Questions and answers on a minibinder for a pyocin knob domain-containing protein

The target is a pyocin knob domain-containing protein from Phocaeicola vulgatus, and the binder is a designed minibinder of 84 residues. Everything said here about structure and binding comes from computation; nothing has been tested at the bench.

Target sequence: MLLGGLIGINDSWFRSRIPTFKGDVETLVVSGIYGITPESINNPINGYGILSVFSVGNESRVMYLLISVNGATFIRVKYDKSDSKWKKLSLAS
Starting binder sequence: QELSKKLQEKIQRFFRRAASAYLEGDEEKERELYLENLKLAAEILSEYVSDFKAKFIEREDGSATFELRDEDGSLIFKITINLS

Folding the sequences together gives this model.
């Protein structure tokens, strides 16, 4: 069922009393917003950020939007055999 | 690729609104942030990532649909958010 990824499992990292997810971000397949740290595995940033996970309950189809605290932005889409890997978008000066 | 200044401003606005929602504990703001996040993702994909085709459609009744397709037009997934 699609509830916009707000099924309650994935509280905003701003609402979590555990502000960081230190596990492997590739295991995050439930829609939600997660806090990301330098300790997070498969994290493309060296620092803190917000990871948004977009999925529809199919673990093989997921999009990630990762925004670091300094504004660097990464997108990754995985579906079936395809994996775009982290695509970094640089900040303009 | 460089983010446009307009998009950078949207990213910064998202962070500010997310911080405010945390402090206030407001569930309606959480839904708005998720919708804004989907819209932001669609703009990023449409402008900066040609491998995918993203569409974000808002309707008069307040529902919204995010649709993600590959280069060939095949649906990857679709997220529909209805009125709460």
């Amino acid at each position: 069922m699609l509830l916009g990824g707000l099924i309650g499992i994935n509280d905003s990292w701003f609402r979590s009393r555990i502000p960081t997810f230190k596990g492997d971000v590739e295991t995050l397949v439930v829609s939600g917003i997660y806090g990301i740290t330098p300790e997070s595995i498969n994290n493309p940033i060296n620092g803190y950020g917000i990871l948004s996970v977009f999925s529809v309950g199919n673990e093989s189809r997921v999009m990630y939007l990762l925004i670091s605290v300094n504004g660097a932005t990464f997108i990754r889409v995985k579906y079936d055999k395809s994996d775009s890997k982290w695509k970094k978008l640089s900040l303009a000066s | 690729q460089e983010l446009s200044k307009k998009l950078q401003e949207k990213i910064q606005r998202f962070f500010r609104r997310a911080a405010s929602a945390y402090l206030e504990g407001d569930e309606e703001k959480e839904r708005e942030l998720y919708l804004e996040n989907l819209k932001l993702a669609a703009e990023i994909l449409s402008e900066y990532v040609s491998d995918f085709k993203a569409k974000f459609i808002e309707r008069e009744d307040g529902s919204a649909t995010f649709e993600l397709r590959d280069e060939d037009g095949s649906l990857i997934f679709k997220i529909t958010i209805n009125l709460s």

How does the starting design sit on its target? It has two helices followed by three strands, and all of these elements contribute contacts. On the first helix, binder Ile11, Phe14 and Phe15 lie against target Ile67 and its neighbors. On the second, binder Tyr34, Asn37 and Leu38 gather around target Phe54, while Ile44, Leu45 and Tyr48 reach target Ile75 and Leu89. The binder's strands place Phe66, Leu68, Phe77 and Ile79 over a greasy stretch that includes target Met63, Val77, Phe54 and Val56. Polar contacts sit around these: binder Asp51 pairs with target Lys87, binder Asp70 hydrogen-bonds to target Tyr79, and the binder's first residues run beside target Ser90.

1. What happens when Y22A on the first helix is combined with I79L on the third strand? The variant is predicted to be neutral, so the starting design remains the best design so far. Binder Tyr22 had only a slight contact with target Arg17, and Ala22 rests on target Ile18 instead. Leu79 keeps the old contact with target Val56 and adds Phe54, while binder Asp70 loses its hydrogen bond to target Tyr79. Isoleucine and leucine are similar in size and equally greasy, which may be why little changes, though the pair was not separated.

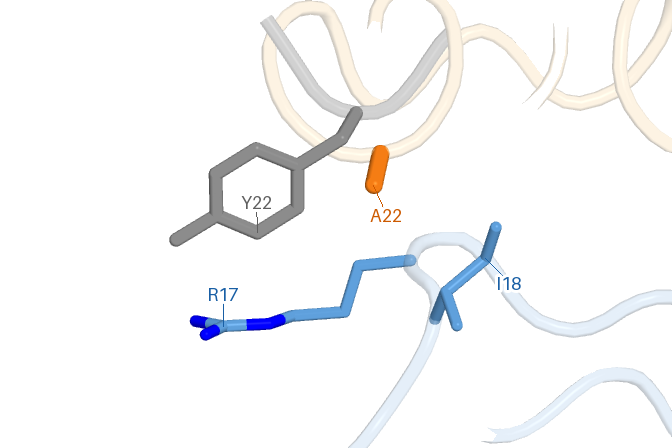
Y22A with target residues Arg17 and Ile18, the old binder laid onto the new pose; the old side chain is gray, the new one orange and the target's residues blue. Throughout, dashed lines are the polar contacts of just the one model drawn; the text follows the consensus of the predictions, so the two can differ.

2. How does the design respond to I11W on the first helix, D26E in a loop and F77Y on the third strand? This variant is much less likely to bind, by the model, and it is set aside. Binder Ile11 lay on target Ile67, Asp26 had no lasting contact, and Phe77 covered target Phe54, Val56, Arg61, Val62 and Met63. The model gives no reliable placement for the new side chains. One possible reason is that tyrosine brings a polar hydroxyl into a mostly greasy pocket, but three replacements came together and none can be singled out.

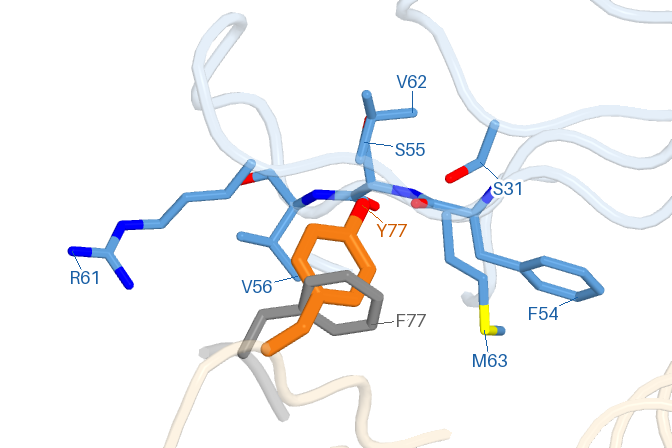
F77Y with target residues Ser31, Phe54, Ser55, Val56, Arg61, Val62 and Met63, the variant laid onto the earlier design's pose.

3. Can the second strand take L68Y together with D70M? The pair is predicted to be strongly deleterious, and the best design so far stays as it was. Binder Leu68 sat against target Met63 and Val77, and binder Asp70 both touched target Tyr79 and hydrogen-bonded to it. The new arrangement is too uncertain to read contact by contact. Tyrosine is larger and more polar than leucine, which may suit this greasy spot poorly; the share owed to D70M stays unknown.

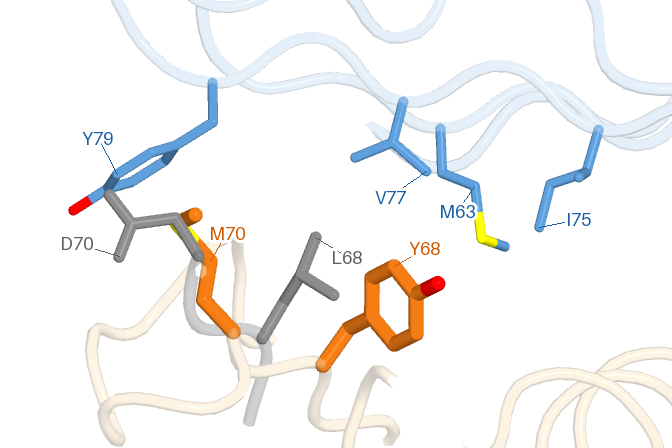
L68Y and D70M with target residues Met63, Ile75, Val77 and Tyr79.

4. What does Y34M, a single replacement on the second helix, do? It is expected to reduce affinity, and the tyrosine is kept. Binder Tyr34 lay against target Phe54; Met34 turns to target Trp13 and Ile33 instead. Elsewhere, binder Asp70 loses its hydrogen bond to target Tyr79, and the backbone of binder Leu75 loses one to target Arg61. Methionine is greasy but has no aromatic ring, so it may be a weaker partner for the phenylalanine.

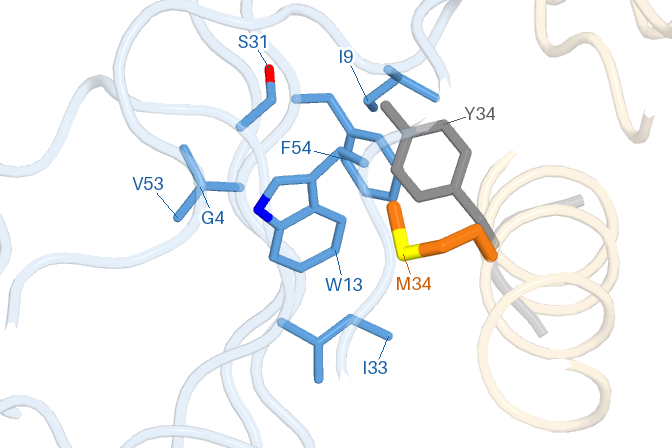
Y34M with target residues Gly4, Ile9, Trp13, Ser31, Ile33, Val53 and Phe54.

5. What if Q1H at the binder's start is joined by D51Y in a loop and F52N on the first strand? By the model, this variant is far less likely to bind, and it is not carried forward. Binder Gln1 shared a backbone-to-backbone hydrogen bond with target Ser90, Asp51 formed a salt bridge with target Lys87, and Phe52 lay against target Val77 and Ser84. No dependable new pose shows what replaces these contacts. Putting polar asparagine where a greasy ring met target Val77 may be part of the cost, but the three replacements were not tested apart.

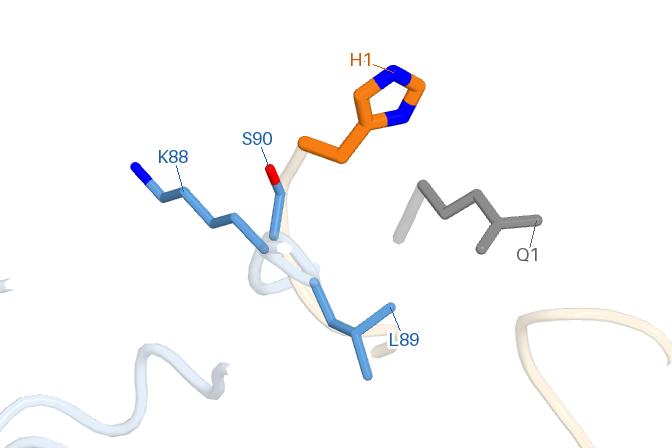
Q1H with target residues Lys88, Leu89 and Ser90, the variant laid onto the earlier design's pose.

6. How do Q12S on the first helix and L38M on the second fare together? The variant is predicted to be beneficial, and it becomes the best design so far, carrying both replacements. Position 12 has no lasting target contact before or after, while Met38 stays on target Phe54 as Leu38 did. Around it, binder Ala41 and Phe66 now touch target Phe54, and binder Leu45 touches target Met63; binder Tyr34 loses Phe54 and Ile44 loses Leu89. Methionine's flexible, greasy side chain may help this rearrangement, though the pair shares the credit.

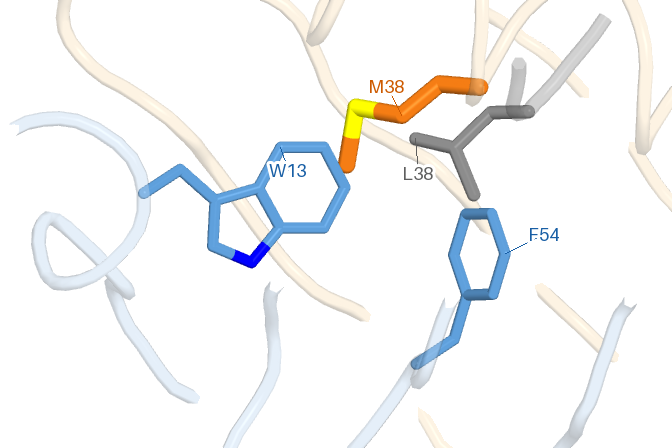
L38M with target residues Trp13 and Phe54.

7. What does L68H do when it is made alone on the second strand? It is predicted to be strongly deleterious, and Leu68 remains. In the best design so far, this leucine rests on target Met63 and Val77. With histidine there, the model no longer settles on a convincing pose. Because nothing else changed, the loss belongs to this replacement, and the likely reason is that a polar ring is a poor match for two greasy target residues.

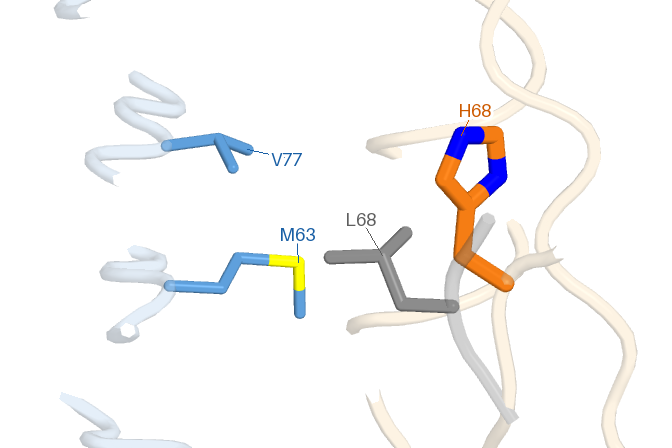
L68H with target residues Met63 and Val77, the variant laid onto the earlier design's pose.

8. Does it matter if a charged residue on the second helix becomes greasy, as in E30L? The replacement is predicted to be neutral, and the glutamate stays. Binder Glu30 made only a slight contact with target Ser16; Leu30 makes similarly light ones with target Phe14, Ser16 and Ile33. Binder Tyr22 gains hydrogen bonds to the backbone of target Ile18 and Pro19, but binder Phe66 leaves target Phe54 and binder Thr80 loses a backbone-to-backbone bond with target Asn10. These gains and losses may roughly cancel.

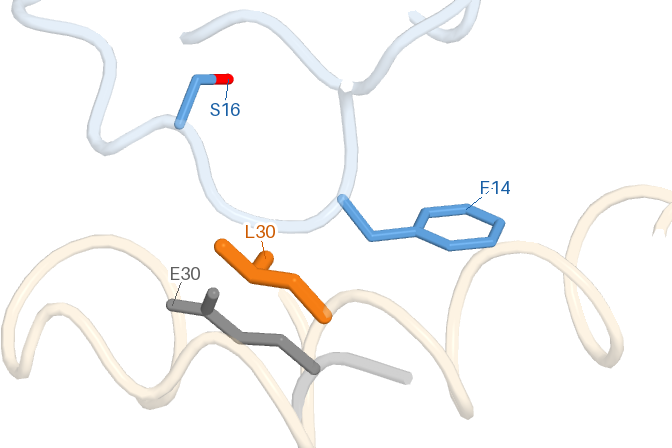
E30L with target residues Phe14 and Ser16.

9. What is the effect of I76Y, made alone on the third strand? The variant is much less likely to bind, by the model, and the best design so far is unchanged. Binder Ile76 touches target Tyr79 with its side chain, and its backbone hydrogen-bonds to target Arg61. No trustworthy pose comes with the tyrosine, so the fate of those contacts is unclear. The added bulk may simply not fit here.

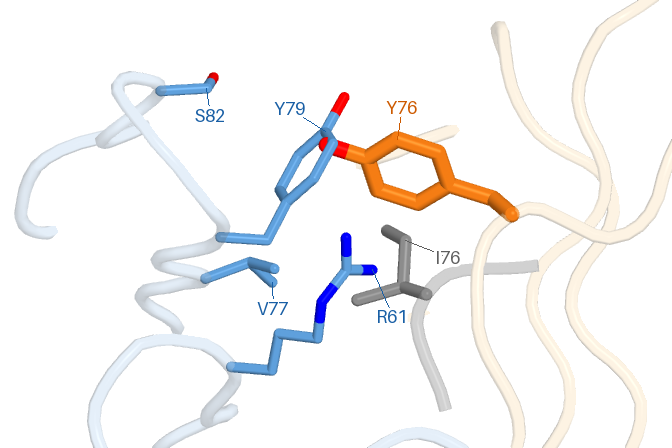
I76Y with target residues Arg61, Val77, Tyr79 and Ser82.

10. What comes of E2K near the binder's start, Q8T on the first helix and V49L in the loop after the second? Together they are expected to enhance affinity, and all three join the best design so far. Glu2 touched only target Ala92, whereas Lys2 spans target Ser90, Leu91 and Ala92. Thr8 keeps the glutamine's contacts with target Leu91 and Ala92 and adds a hydrogen bond to the backbone of Ala92. Leu49 stays on target Lys87. Binder Tyr48 gains a hydrogen bond to the backbone of target Lys88, and binder Ile44 exchanges target Ile75 for Leu89. The binder also gives up Gln1's backbone bond with target Ser90 and Asp51's salt bridge with target Lys87. Lysine's longer reach may help, but the gain belongs to the trio.

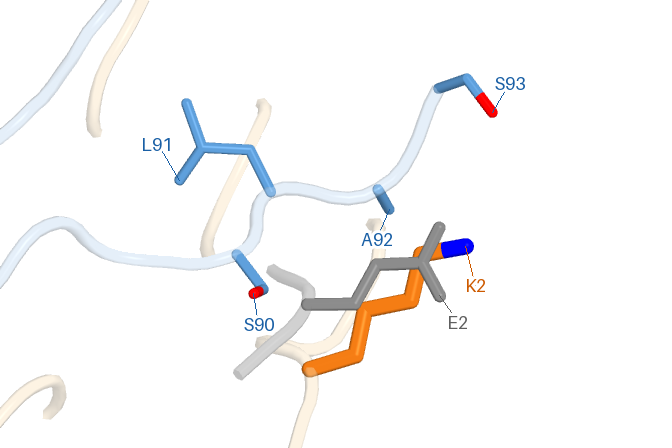
E2K with target residues Ser90, Leu91, Ala92 and Ser93.

11. How do R16E on the first helix and Y48F on the second behave as a pair? They are predicted to be strongly deleterious, and neither is kept. Position 16 has no lasting target contact with either residue. Phe48 still covers target Leu89 but loses Tyr48's hydrogen bond to the backbone of target Lys88, as phenylalanine has no hydroxyl. Binder Phe14 also leaves target Ile33, and binder Tyr22 leaves target Thr20 and Gly35. The missing hydroxyl is a plausible part of the cost, not a proven one.

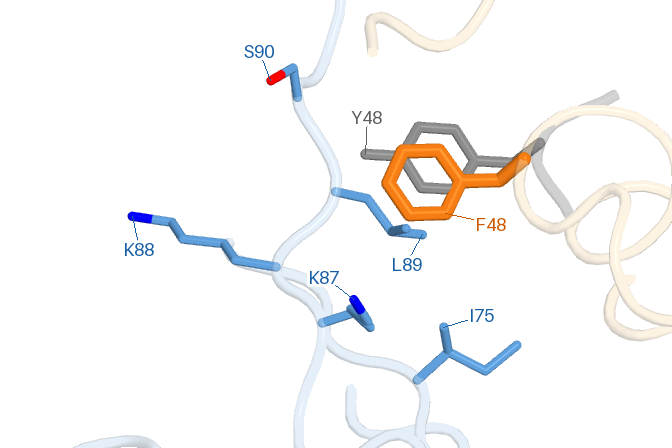
Y48F with target residues Ile75, Lys87, Lys88, Leu89 and Ser90.

12. And if Y48F is paired with I79V on the third strand instead? This variant is expected to reduce affinity, so the best design so far holds. Phe48 again keeps target Leu89 and loses the hydrogen bond to the backbone of Lys88. Ile79 touched target Phe54, Ser55 and Val56, but Val79 touches only Ser55, perhaps because valine is smaller. Binder Arg31 also leaves target Phe14, and binder Thr80 loses its backbone-to-backbone bond with target Asn10. The two replacements cannot be told apart.

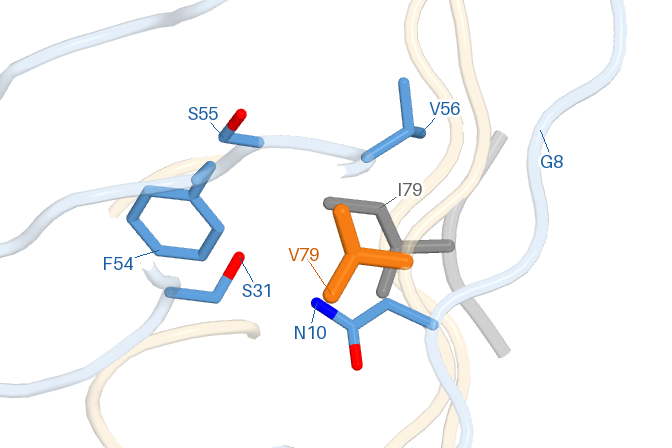
I79V with target residues Gly8, Asn10, Ser31, Phe54, Ser55 and Val56.

13. What do K2T near the start, M38V on the second helix and Y48Q further along it do together? By the model, the variant is far less likely to bind, and all three are dropped. Thr2 keeps only target Ala92 of the three residues that Lys2 touched, in line with its shorter side chain. Val38 still meets target Phe54, and Gln48 still meets target Leu89 but loses the hydrogen bond to the backbone of Lys88. Binder Leu3 gains target Leu91, while target Arg61 gains a bond from the backbone of binder Leu75 and loses its contact with Phe77. The blame cannot be divided.

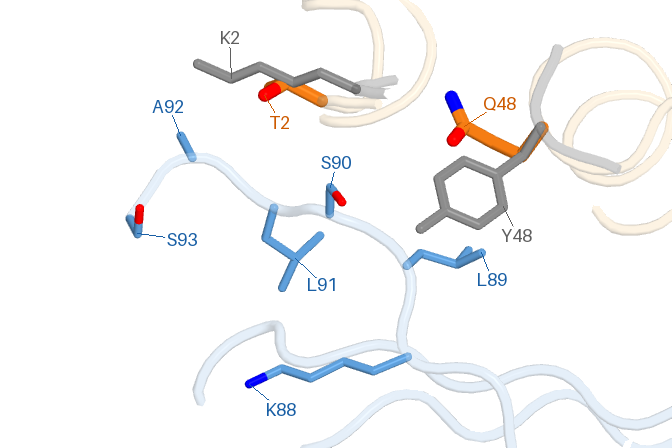
K2T and Y48Q with target residues Lys88, Leu89, Ser90, Leu91, Ala92 and Ser93.

14. What does N37I do on its own, in the middle of the second helix? It is predicted to be beneficial, and the isoleucine enters the best design so far. Asn37 hydrogen-bonded to target Ser52 and touched Phe54; Ile37 gives up that bond and lies against target Ser52, Phe54 and Leu65. Binder Tyr34 gains a hydrogen bond to target Ser31, binder Ser74 gains one to target Lys81, and the backbone of binder Leu75 gains one to target Arg61, while binder Ile44 leaves target Leu65. A greasy side chain probably suits Phe54 and Leu65 better than a polar one.

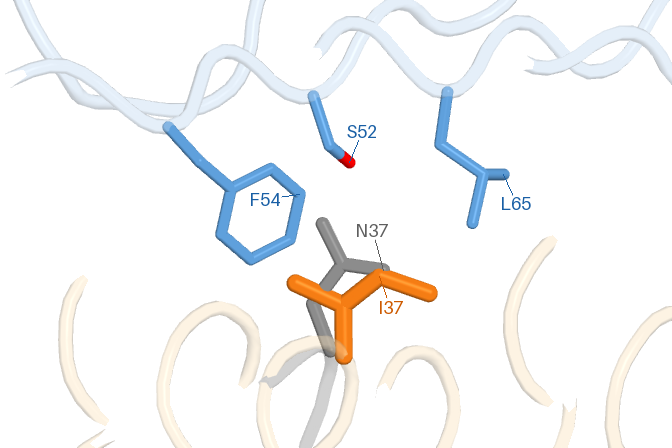
N37I with target residues Ser52, Phe54 and Leu65.

15. How does the design take F15S and Y22N on the first helix along with K78F on the third strand? The variant is predicted to be strongly deleterious and is rejected. Phe15 covered target Gly49, Ile50, Ile67, Ser68 and Val69, and Ser15 only grazes Ile67 and Ser68. Asn22 loses Tyr22's contacts with target Ile18, Pro19, Thr20 and Gly35. Phe78 loses Lys78's backbone-to-backbone bonds with target Leu6 and Gly8. Binder Glu30 also loses its salt bridge with target Arg15. Serine is too small and polar to replace a large greasy ring, which may explain part of the loss.

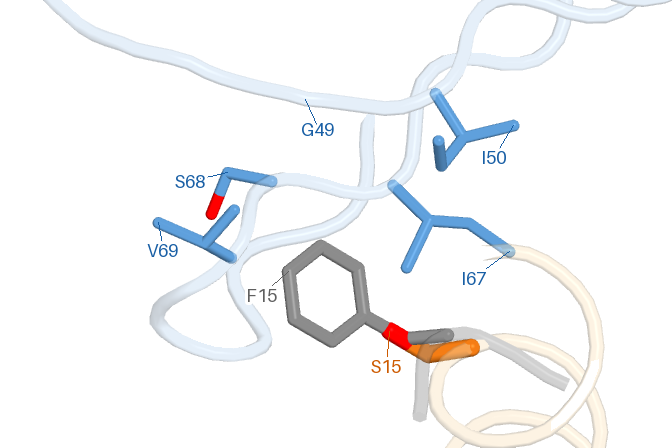
F15S with target residues Gly49, Ile50, Ile67, Ser68 and Val69.

16. What happens with A18M on the first helix and L75Y in the loop before the third strand? This pair is much less likely to bind, by the model, and the best design so far stands. Met18 keeps the alanine's contact with target Ile50 and adds Ile18. Tyr75 keeps the backbone hydrogen bond to target Arg61 but loses Leu75's contact with target Leu6. Nearby, binder Phe14 leaves target Ile33, Phe15 leaves Gly49 and Tyr22 leaves Pro19, though binder Glu30 gains a salt bridge with target Arg17. The larger side chains may crowd the interface, but the contacts do not fully account for so large a drop.

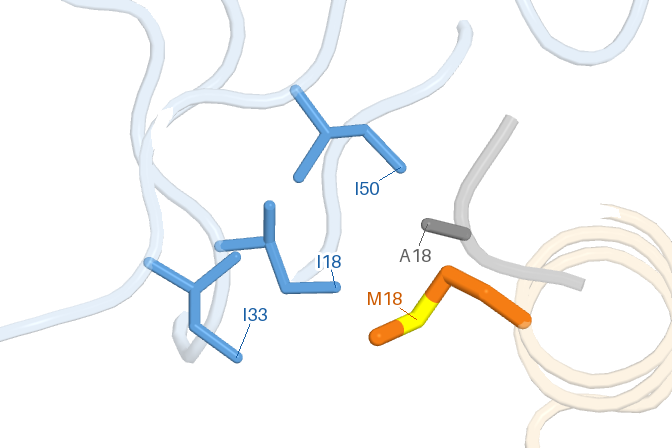
A18M with target residues Ile18, Ile33 and Ile50.

17. Can greasy residues be exchanged for one another, with L33I on the second helix, F66I on the second strand and I79L on the third? Together they are predicted to be strongly deleterious, and none is adopted. Binder Leu33 only brushed target Ile18 and Ile33, Phe66 lay on target Met63, and Ile79 touched target Trp13, Phe54 and Ser55. No clear pose emerges for the variant. Isoleucine is smaller than phenylalanine and lacks its ring, so Met63 may be less well covered, but the contacts cannot settle which replacement matters.

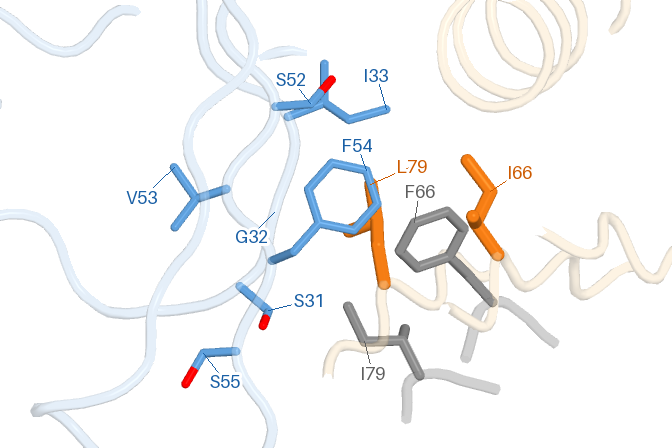
I79L and F66I with target residues Ser31, Gly32, Ile33, Ser52, Val53, Phe54 and Ser55.

Which design comes out best overall? It is the one reached with N37I, which also carries E2K, Q8T, Q12S, L38M and V49L. By the model, it is far more likely to bind than the starting design, and its computed pose is a confident one.

Final binder sequence: QKLSKKLTEKISRFFRRAASAYLEGDEEKERELYLEIMKLAAEILSEYLSDFKAKFIEREDGSATFELRDEDGSLIFKITINLS

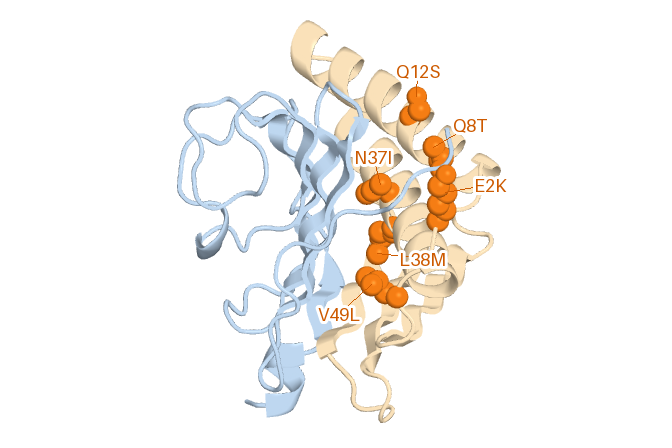
The whole final complex, with the target pale blue, the binder pale orange and the side chains that differ from the start shown as orange spheres.

What, then, does this target want from a binder? The predictions favor greasy side chains of fitting size over its greasy surface. On the second helix, Ile37 facing target Phe54 and Leu65 has the clearest support, since it was tested alone. Tyr34 is favored over methionine, also in a single test. Met38 is a reasonable choice beside Phe54, though it arrived with another replacement.

On the strands, the predictions favor leucine at 68, against target Met63 and Val77, and isoleucine at 76, beside target Tyr79. Histidine at 68 and tyrosine at 76 each fail alone. Phenylalanine at 15, 52, 66 and 77 appears worth keeping, but each was changed only in company. Position 79 is less clear: leucine is neutral in one pairing and part of a poor trio in another.

Toward the target's end, Tyr48 seems valuable for covering Leu89 while bonding to the backbone of Lys88. Every variant that replaces it does worse, though always with other changes. Lys2, Thr8 and Leu49 are favored as a group. Glu30 tolerates leucine, at least in the earlier design where that was tried.

What the predictions advise against is placing polar groups on the greasy patches, adding bulk where a side chain already fits, and trimming large side chains that cover the target.